Designing a nanobody against ribosomal protein L7Ae

Our target is ribosomal protein L7Ae from Eubacteriales: MKNQVLSLLGIARRAGRLSLGHDAVDEALKKREAKLIILARDVSARTATHAQKAAQQAEIPCLALADGMEEIGMALGKKAGVIAVNDQGFAKRLTELANEAADKREG

Our starting binder is this nanobody, numbered sequentially along the chain: EVQLVESGGGLVQPGGSLRLSCAASGRTFSIYTMAWYRQAPGKGRELVAGIRSSGSTYYADSVKGRFTISRDNAKNTLYLQMNSLRPEDTAVYYCAAELIGTSLRFSELGNFFPYWGQGTLVTVSS

This is the structural model for those sequences.
């Protein structure tokens, strides 16, 4: 099955609109550039809680993918458990696609 | 920070109804995915129902057709309408919230709920 979320993430990365990894994401949040925080399926609960509280403080949404760090690494060329999306358009579309995928999986 | 307060629990006869409420304080409520969990004496906590920010809902098989989850974003309140109650519905009911619009199924979200209420007891007994 074609993975539309990872495909769009790839486009967003090539457009220079992603921050990958904990330090880069923290910097994007500090600079108020982040519009969406994305979590890989296989991050620790500690990482997930930290990212969600940081997203709440920044008043932006947070999105967990069904894809793990390995799948993300293959799609983006770099493994990441936490990603900031620094563009509102990409953030909106990624959220829509992820929700559609979740609805499909829920059955 | 989000604070969640449940209310509406109590003692009810089998076949009866209760409506649980979960008042959320803090940020814009509409962006949260929310869920009701329950924990019966001597058992683990289990997912009962969930509602995404999109409005999509989930119900555990044991409650389908009897329970309805809903939210009122204007009042920052999550509801669980429980009809046709049975003794096995006896439990402490917890409200949970997270900011994730997600590719994950509700059954996979347990590790991602950073915010929980303190619980409200529902007892179904004659």

All structures and outcomes here are computed predictions, untested by experiment.

We begin with T102M+P114S in the binder's CDR3 loop. The starting nanobody has no reliable placement on the target, so we cannot say what either residue touches. The predicted consequence for complex formation is a loss. The variant has no clear placement either, so the cause is unknown. The start remains our template, the best design so far.

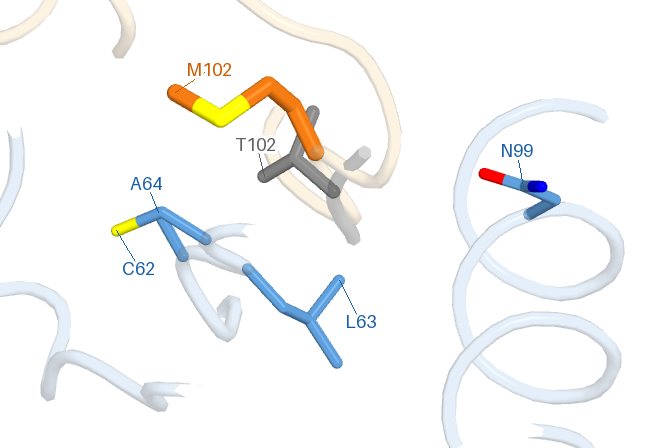
T102M near target C62, L63, A64 and N99, with the old side chain gray, the new one orange and the target blue. Dashes in these pictures mark polar contacts in a single prediction; only those that persist from model to model count as bonds in the text.

Next, T102L+S103T changes neighbouring CDR3 residues whose partners are unknown. This variant is predicted to bind about equally well. Its position stays uncertain, and we keep the template.

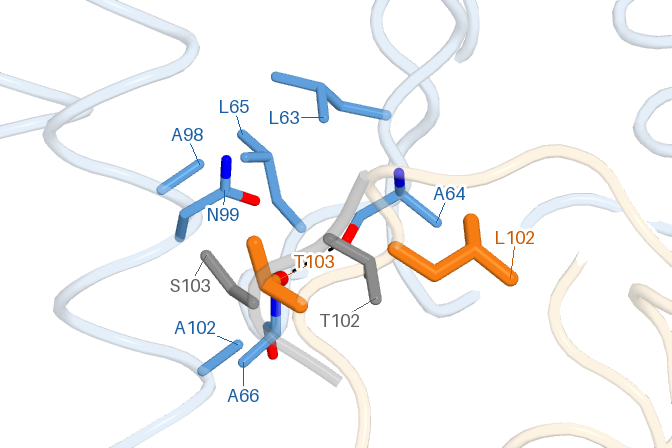
T102L+S103T beside target L63 to A66, A98, N99 and A102.

S54Q lengthens a CDR2 serine, again with no contacts to go on. Computed binding is unaltered. The glutamine does not settle the nanobody anywhere, and we leave it behind.

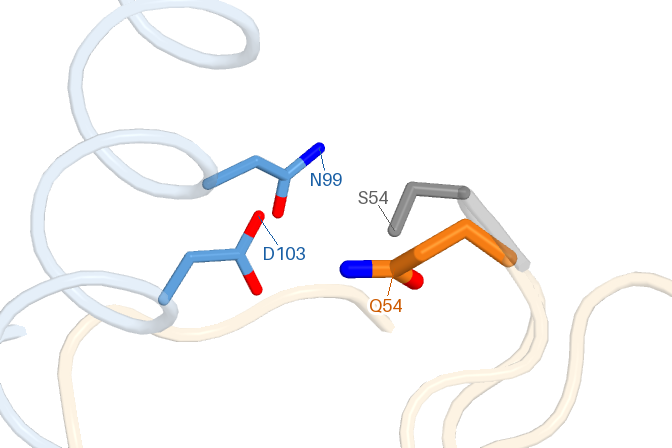
S54Q near target N99 and D103.

S103F+L104D puts an aromatic ring and an acid into the still unplaced CDR3. With these changes, predicted affinity falls. There is no dependable complex to explain why, and the template stands.

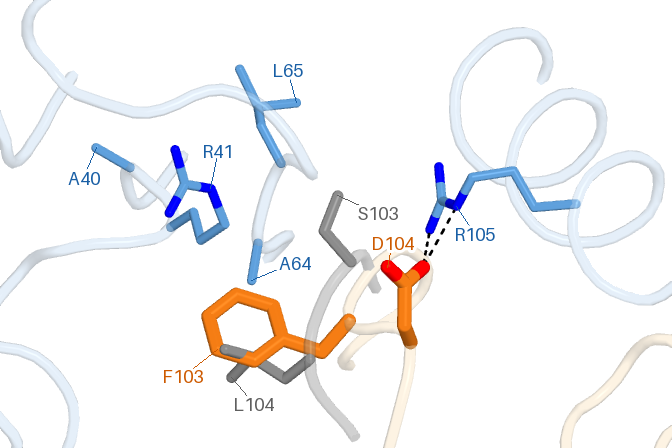
S103F+L104D near target R41, A64 and L65, with the old binder laid onto the new pose.

S107R+N111R replaces two small polar CDR3 residues, contacts unknown, with arginines. Modelled binding improves, and we now have an interface to read. Binder R111 hydrogen-bonds to the backbone of target R41 and V43, while R107 finds no steady partner. Arginine is good at reaching backbone carbonyls, so R111 looks the likelier contributor, though the changes arrive together. Both enter the template.

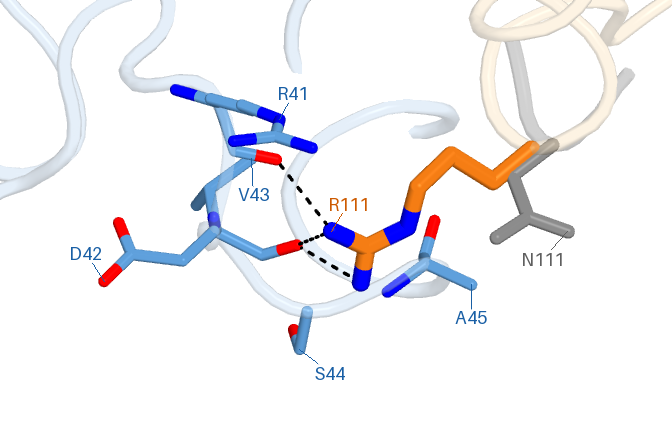
N111R beside target R41 to A45.

Now take S103I+R105G. Binder S103 pairs its backbone with target A64, rests against L65 and makes a backbone hydrogen bond to target R105. The binder's own R105 lies against target R105 and E106, despite the like charge of the arginines. Compared with the template, this design shows a predicted loss of affinity. Its placement becomes uncertain, so we cannot assign a cause, and neither change stays.

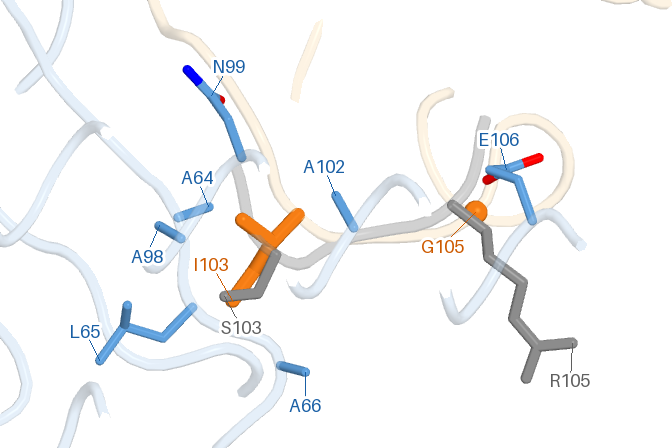
S103I+R105G near target A64, L65, A102 and E106.

R105P+F106S replaces that same binder arginine along with F106, whose backbone hydrogen-bonds to target E106. For complex formation, the prediction is a loss. The nanobody again lacks a defined position, perhaps because the proline or the missing ring reshapes the loop. We keep the template.

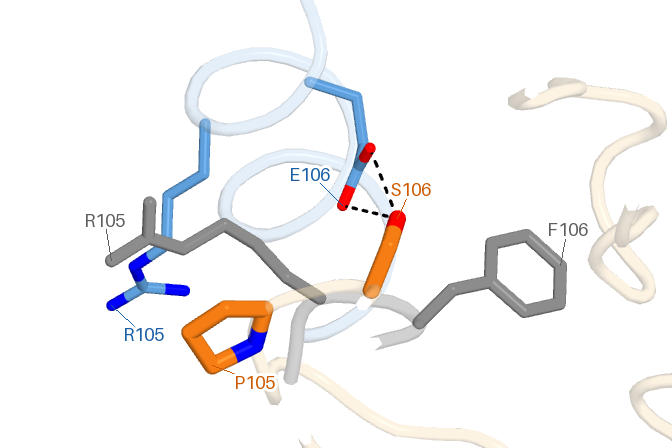
R105P+F106S beside target R105 and E106.

In E98A+G101E, the outgoing glutamate only grazes target Q52, and the glycine pairs its backbone with target C62. The variant is predicted to bind better. Binder A98 still grazes Q52, but E101 pairs with both C62 and A64 on the target strand. Binder T102 gains packing on target A64 as L104 loses it, and binder F112 meets target V43. Replacing flexible glycine may steady a strand-like shape, although E98A could contribute too. We carry both forward.

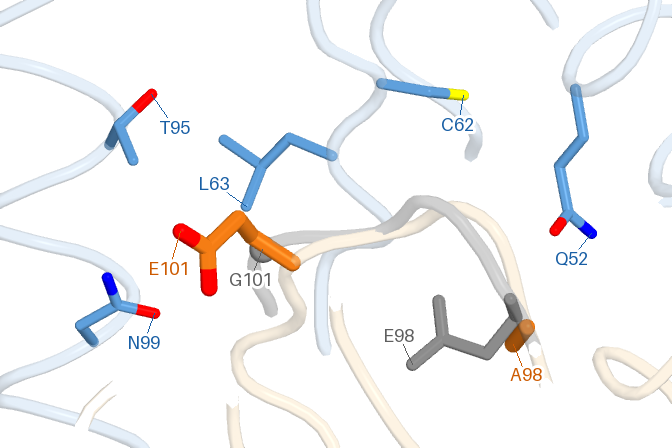
E98A+G101E near target Q52, C62, L63, T95 and N99.

E101P changes the residue whose backbone now pairs with target C62 and A64. Computed binding is far weaker, and no reliable complex remains. Proline has no amide hydrogen to donate and restricts the backbone, so it probably breaks the pairing. E101 stays.

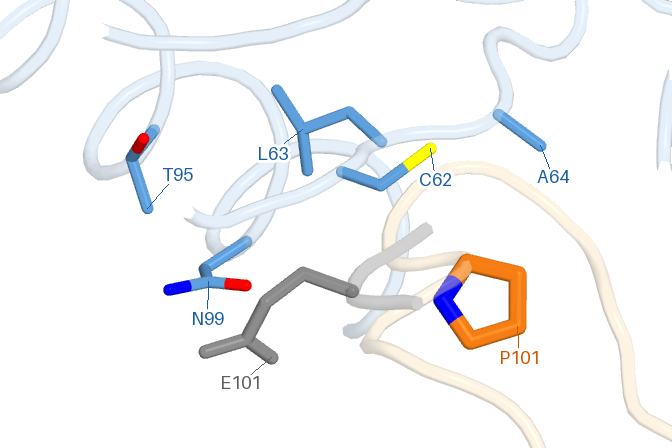
E101P beside target C62 to A64, T95 and N99.

Consider S103I+R105S. Binder S103 hydrogen-bonds to the backbone of target A66, touches target A98, and uses its own backbone to bond with target A64 and R105. Binder R105 still leans on target R105 and E106. With this pair, predicted affinity falls. I103 keeps the backbone bonds and nestles among target V5, L65, A66, A98 and A101, while S105 hardly reaches the arginine's partners. The added packing may not repay the lost A66 bond and arginine contacts. The template is unchanged.

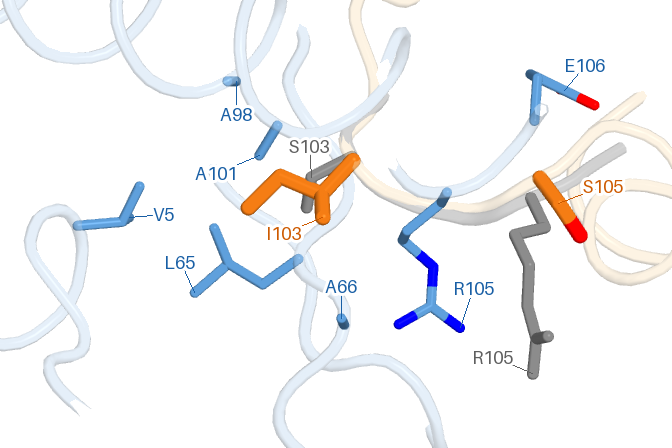
S103I+R105S near target V5, L65, A66, A98, A101, R105 and E106.

S54D puts an acid in place of a CDR2 serine that has no steady target contact. Modelled binding improves, giving us a new template. The aspartate has no steady partner either. Elsewhere, binder Y32 gains a hydrogen bond to target Q56 and P114 meets target K53, while binder L99 lets go of target Q52 and Q56, and S103 of target A64. Longer-range attraction to target R105 is conceivable, but direct contacts do not explain the gain.

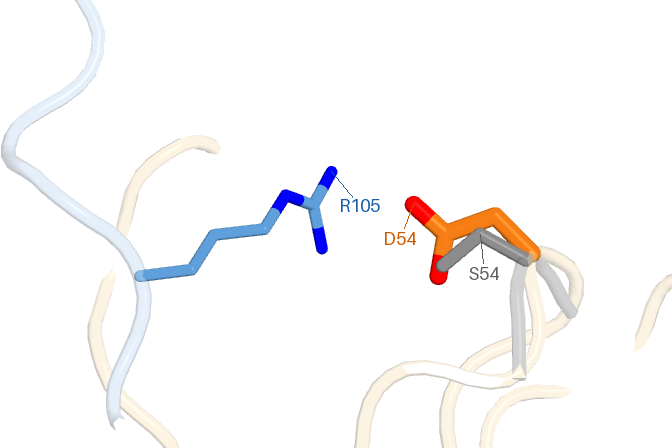
S54D and target R105, with the old binder laid onto the new pose.

S103I+P114Q changes a serine now touching target A102 and a proline resting on T49, Q52 and K53 of a target helix. Against the template, we see a large predicted loss of affinity, and the placement dissolves. Proline may supply both packing and loop shape. However, S103I also features in two earlier losses and is never tested alone, so the blame stays open. We take neither.

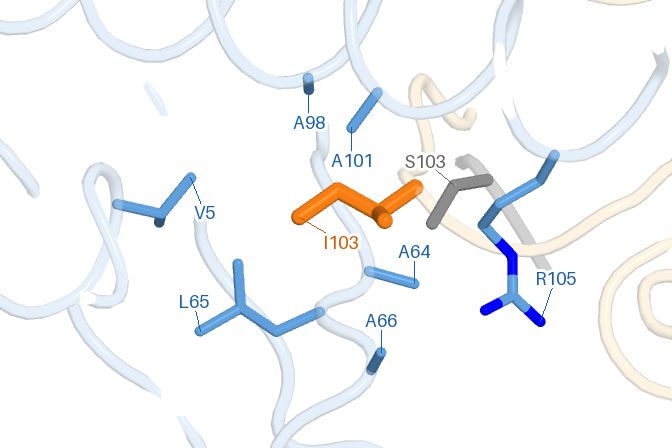
S103I near target V5, A64 to A66, A98, A101 and R105.

T33A trims a CDR1 threonine that makes no lasting contact with the target. The expected effect on complex formation is a loss. Alanine makes none either, but binder Y32 and P114 release target Q56 and K53 respectively, while binder R27 picks up Q56 and a salt bridge to target E59. The threonine, which we retain, may support the loops indirectly.

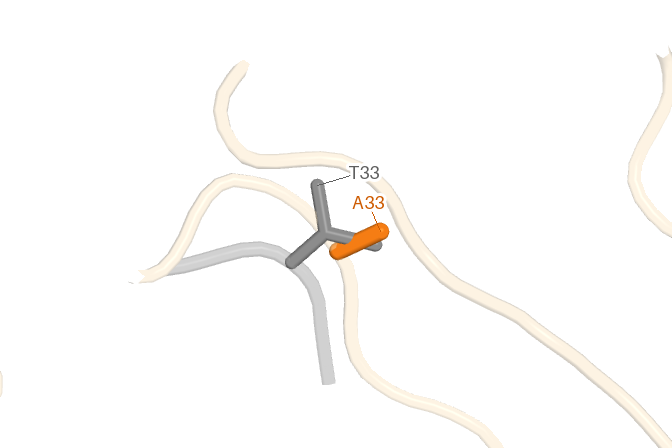
T33A, with no target residue close enough to draw.

I100T alters a CDR3 isoleucine tucked against target Q52, C62, L63 and A64. This variant is predicted to bind far worse. Threonine hydrogen-bonds to Q52 and still touches L63 and A64, but no longer C62. Surrounding contacts shift too, with binder R27 again bridging to target E59. The likely lesson is that this largely nonpolar spot needs hydrophobic bulk more than a hydrogen bond. I100 stays.

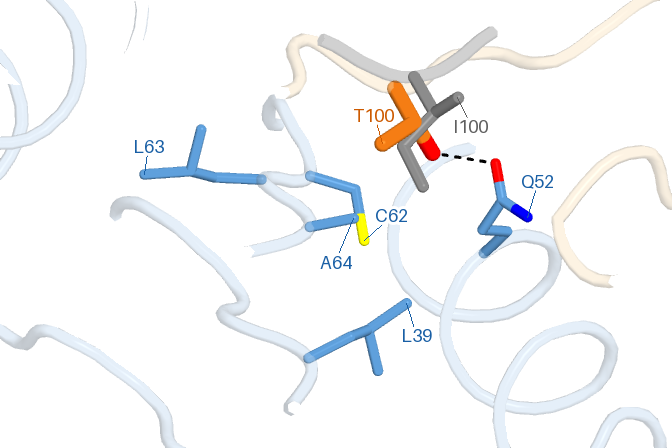
I100T among target L39, Q52, C62, L63 and A64.

D54S+R111N restores two starting residues. Binder D54 has no steady partner, while R111 bonds to the backbone of target V43 and lies against A45. Computed binding is weaker. Asparagine keeps the A45 contact but loses the bond, plausibly for lack of reach. Binder S54 just brushes target D103, and I100 slips off target L63 and A64. Either reversal could matter, and we adopt neither.

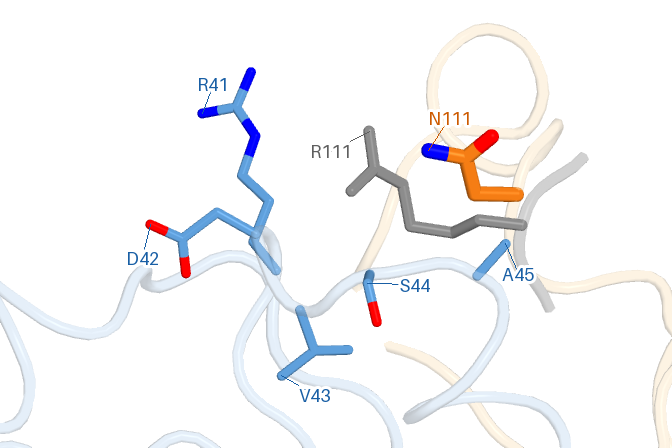
R111N beside target R41 to A45.

Y32K replaces the CDR1 tyrosine that hydrogen-bonds to target Q56. With lysine, predicted affinity rises, and this becomes the template. K32 has no persistent contact. Binder R27 now rests on target Q56 and L99 engages target Q52, while binder I100, E101 and P114 lose contacts with target L63, N99 and K53 respectively. The loops may sit better on the helix, but this exchange does not clearly explain the gain.

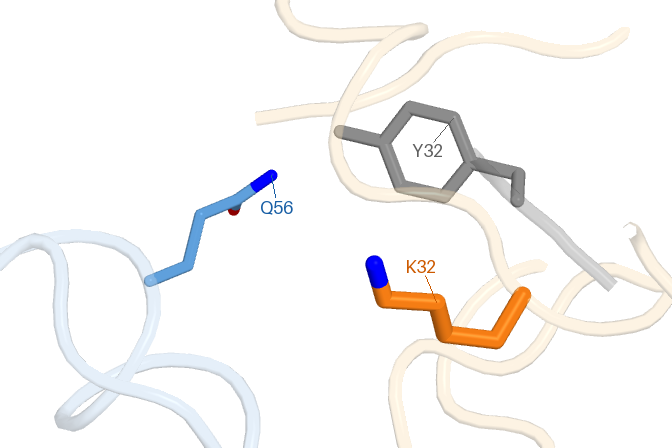
Y32K near target Q56.

I100E puts an acid where isoleucine fits against target Q52, C62 and A64 and bonds through its backbone to Q52. Modelled binding is severely impaired, and the nanobody cannot be placed with confidence. As with threonine, polarity seems unwelcome here, and burying a charge is generally costly. We keep isoleucine.

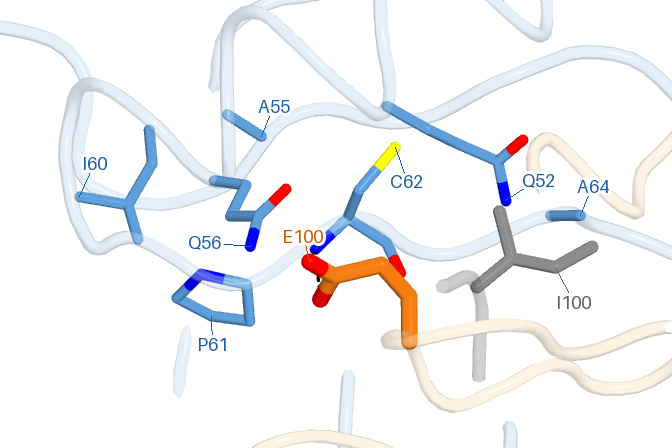
I100E near target Q52, A55, Q56, C62 and A64.

E101M+L104W changes the glutamate paired with target C62 and A64, and a leucine lying on target R41, L65 and A66. Relative to the template, the design shows a large predicted loss of affinity. M101 keeps the pairing and touches target T95, and W104 adds target A64 to the leucine's partners, but binder I100 loses its hold on A64. The bulky ring may displace the loop, or the lost charge may matter. Neither change is kept.

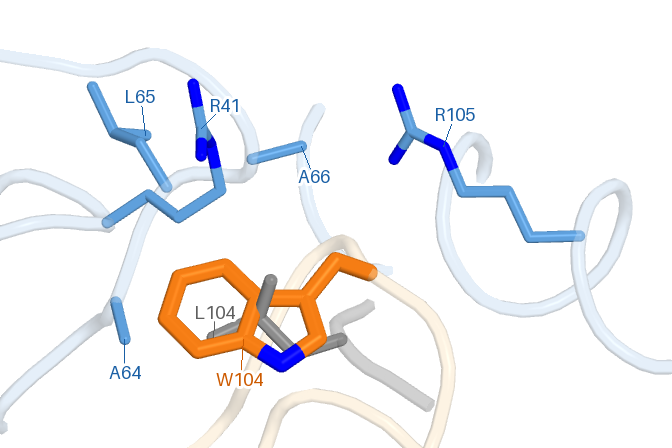
L104W near target R41, A64 to A66 and R105.

The best design therefore carries Y32K+S54D+E98A+G101E+S107R+N111R. It has a confidently modelled interface and is predicted to bind far better than the start.

Its sequence is: EVQLVESGGGLVQPGGSLRLSCAASGRTFSIKTMAWYRQAPGKGRELVAGIRSDGSTYYADSVKGRFTISRDNAKNTLYLQMNSLRPEDTAVYYCAAALIETSLRFRELGRFFPYWGQGTLVTVSS

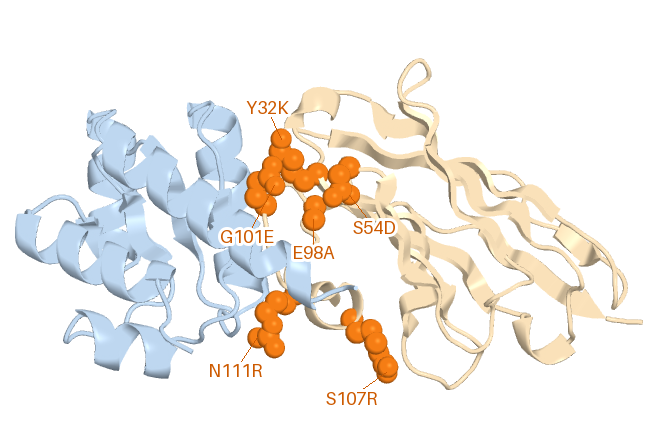
The final complex, with the target pale blue, the binder pale orange and side chains that differ from the start as orange spheres.

So what does this target want? The predictions favor a CDR3 that runs along its strand, with binder residue 101 pairing backbone to backbone with target C62 and A64, and binder T102 also bonding to A64. They favor hydrophobic side chains around that pairing: I100 against target Q52, C62 and A64, L104 against target R41, L65 and A66, and F112 against target L39, R41, V43, A48 and A64. A long hydrogen-bond donor, binder R111, reaches the backbone of target V43, while binder R27, S30, L99, P114 and Y115 cover the target helix from T49 to Q56. Binder K32, T33 and D54 are preferred even without steady contacts.

The predictions argue against proline at binder position 101 and a polar or charged side chain at 100. Less certainly, because these come only in paired changes, they discourage large side chains at 103, tryptophan or aspartate at 104, and replacing the binder's R105 or P114.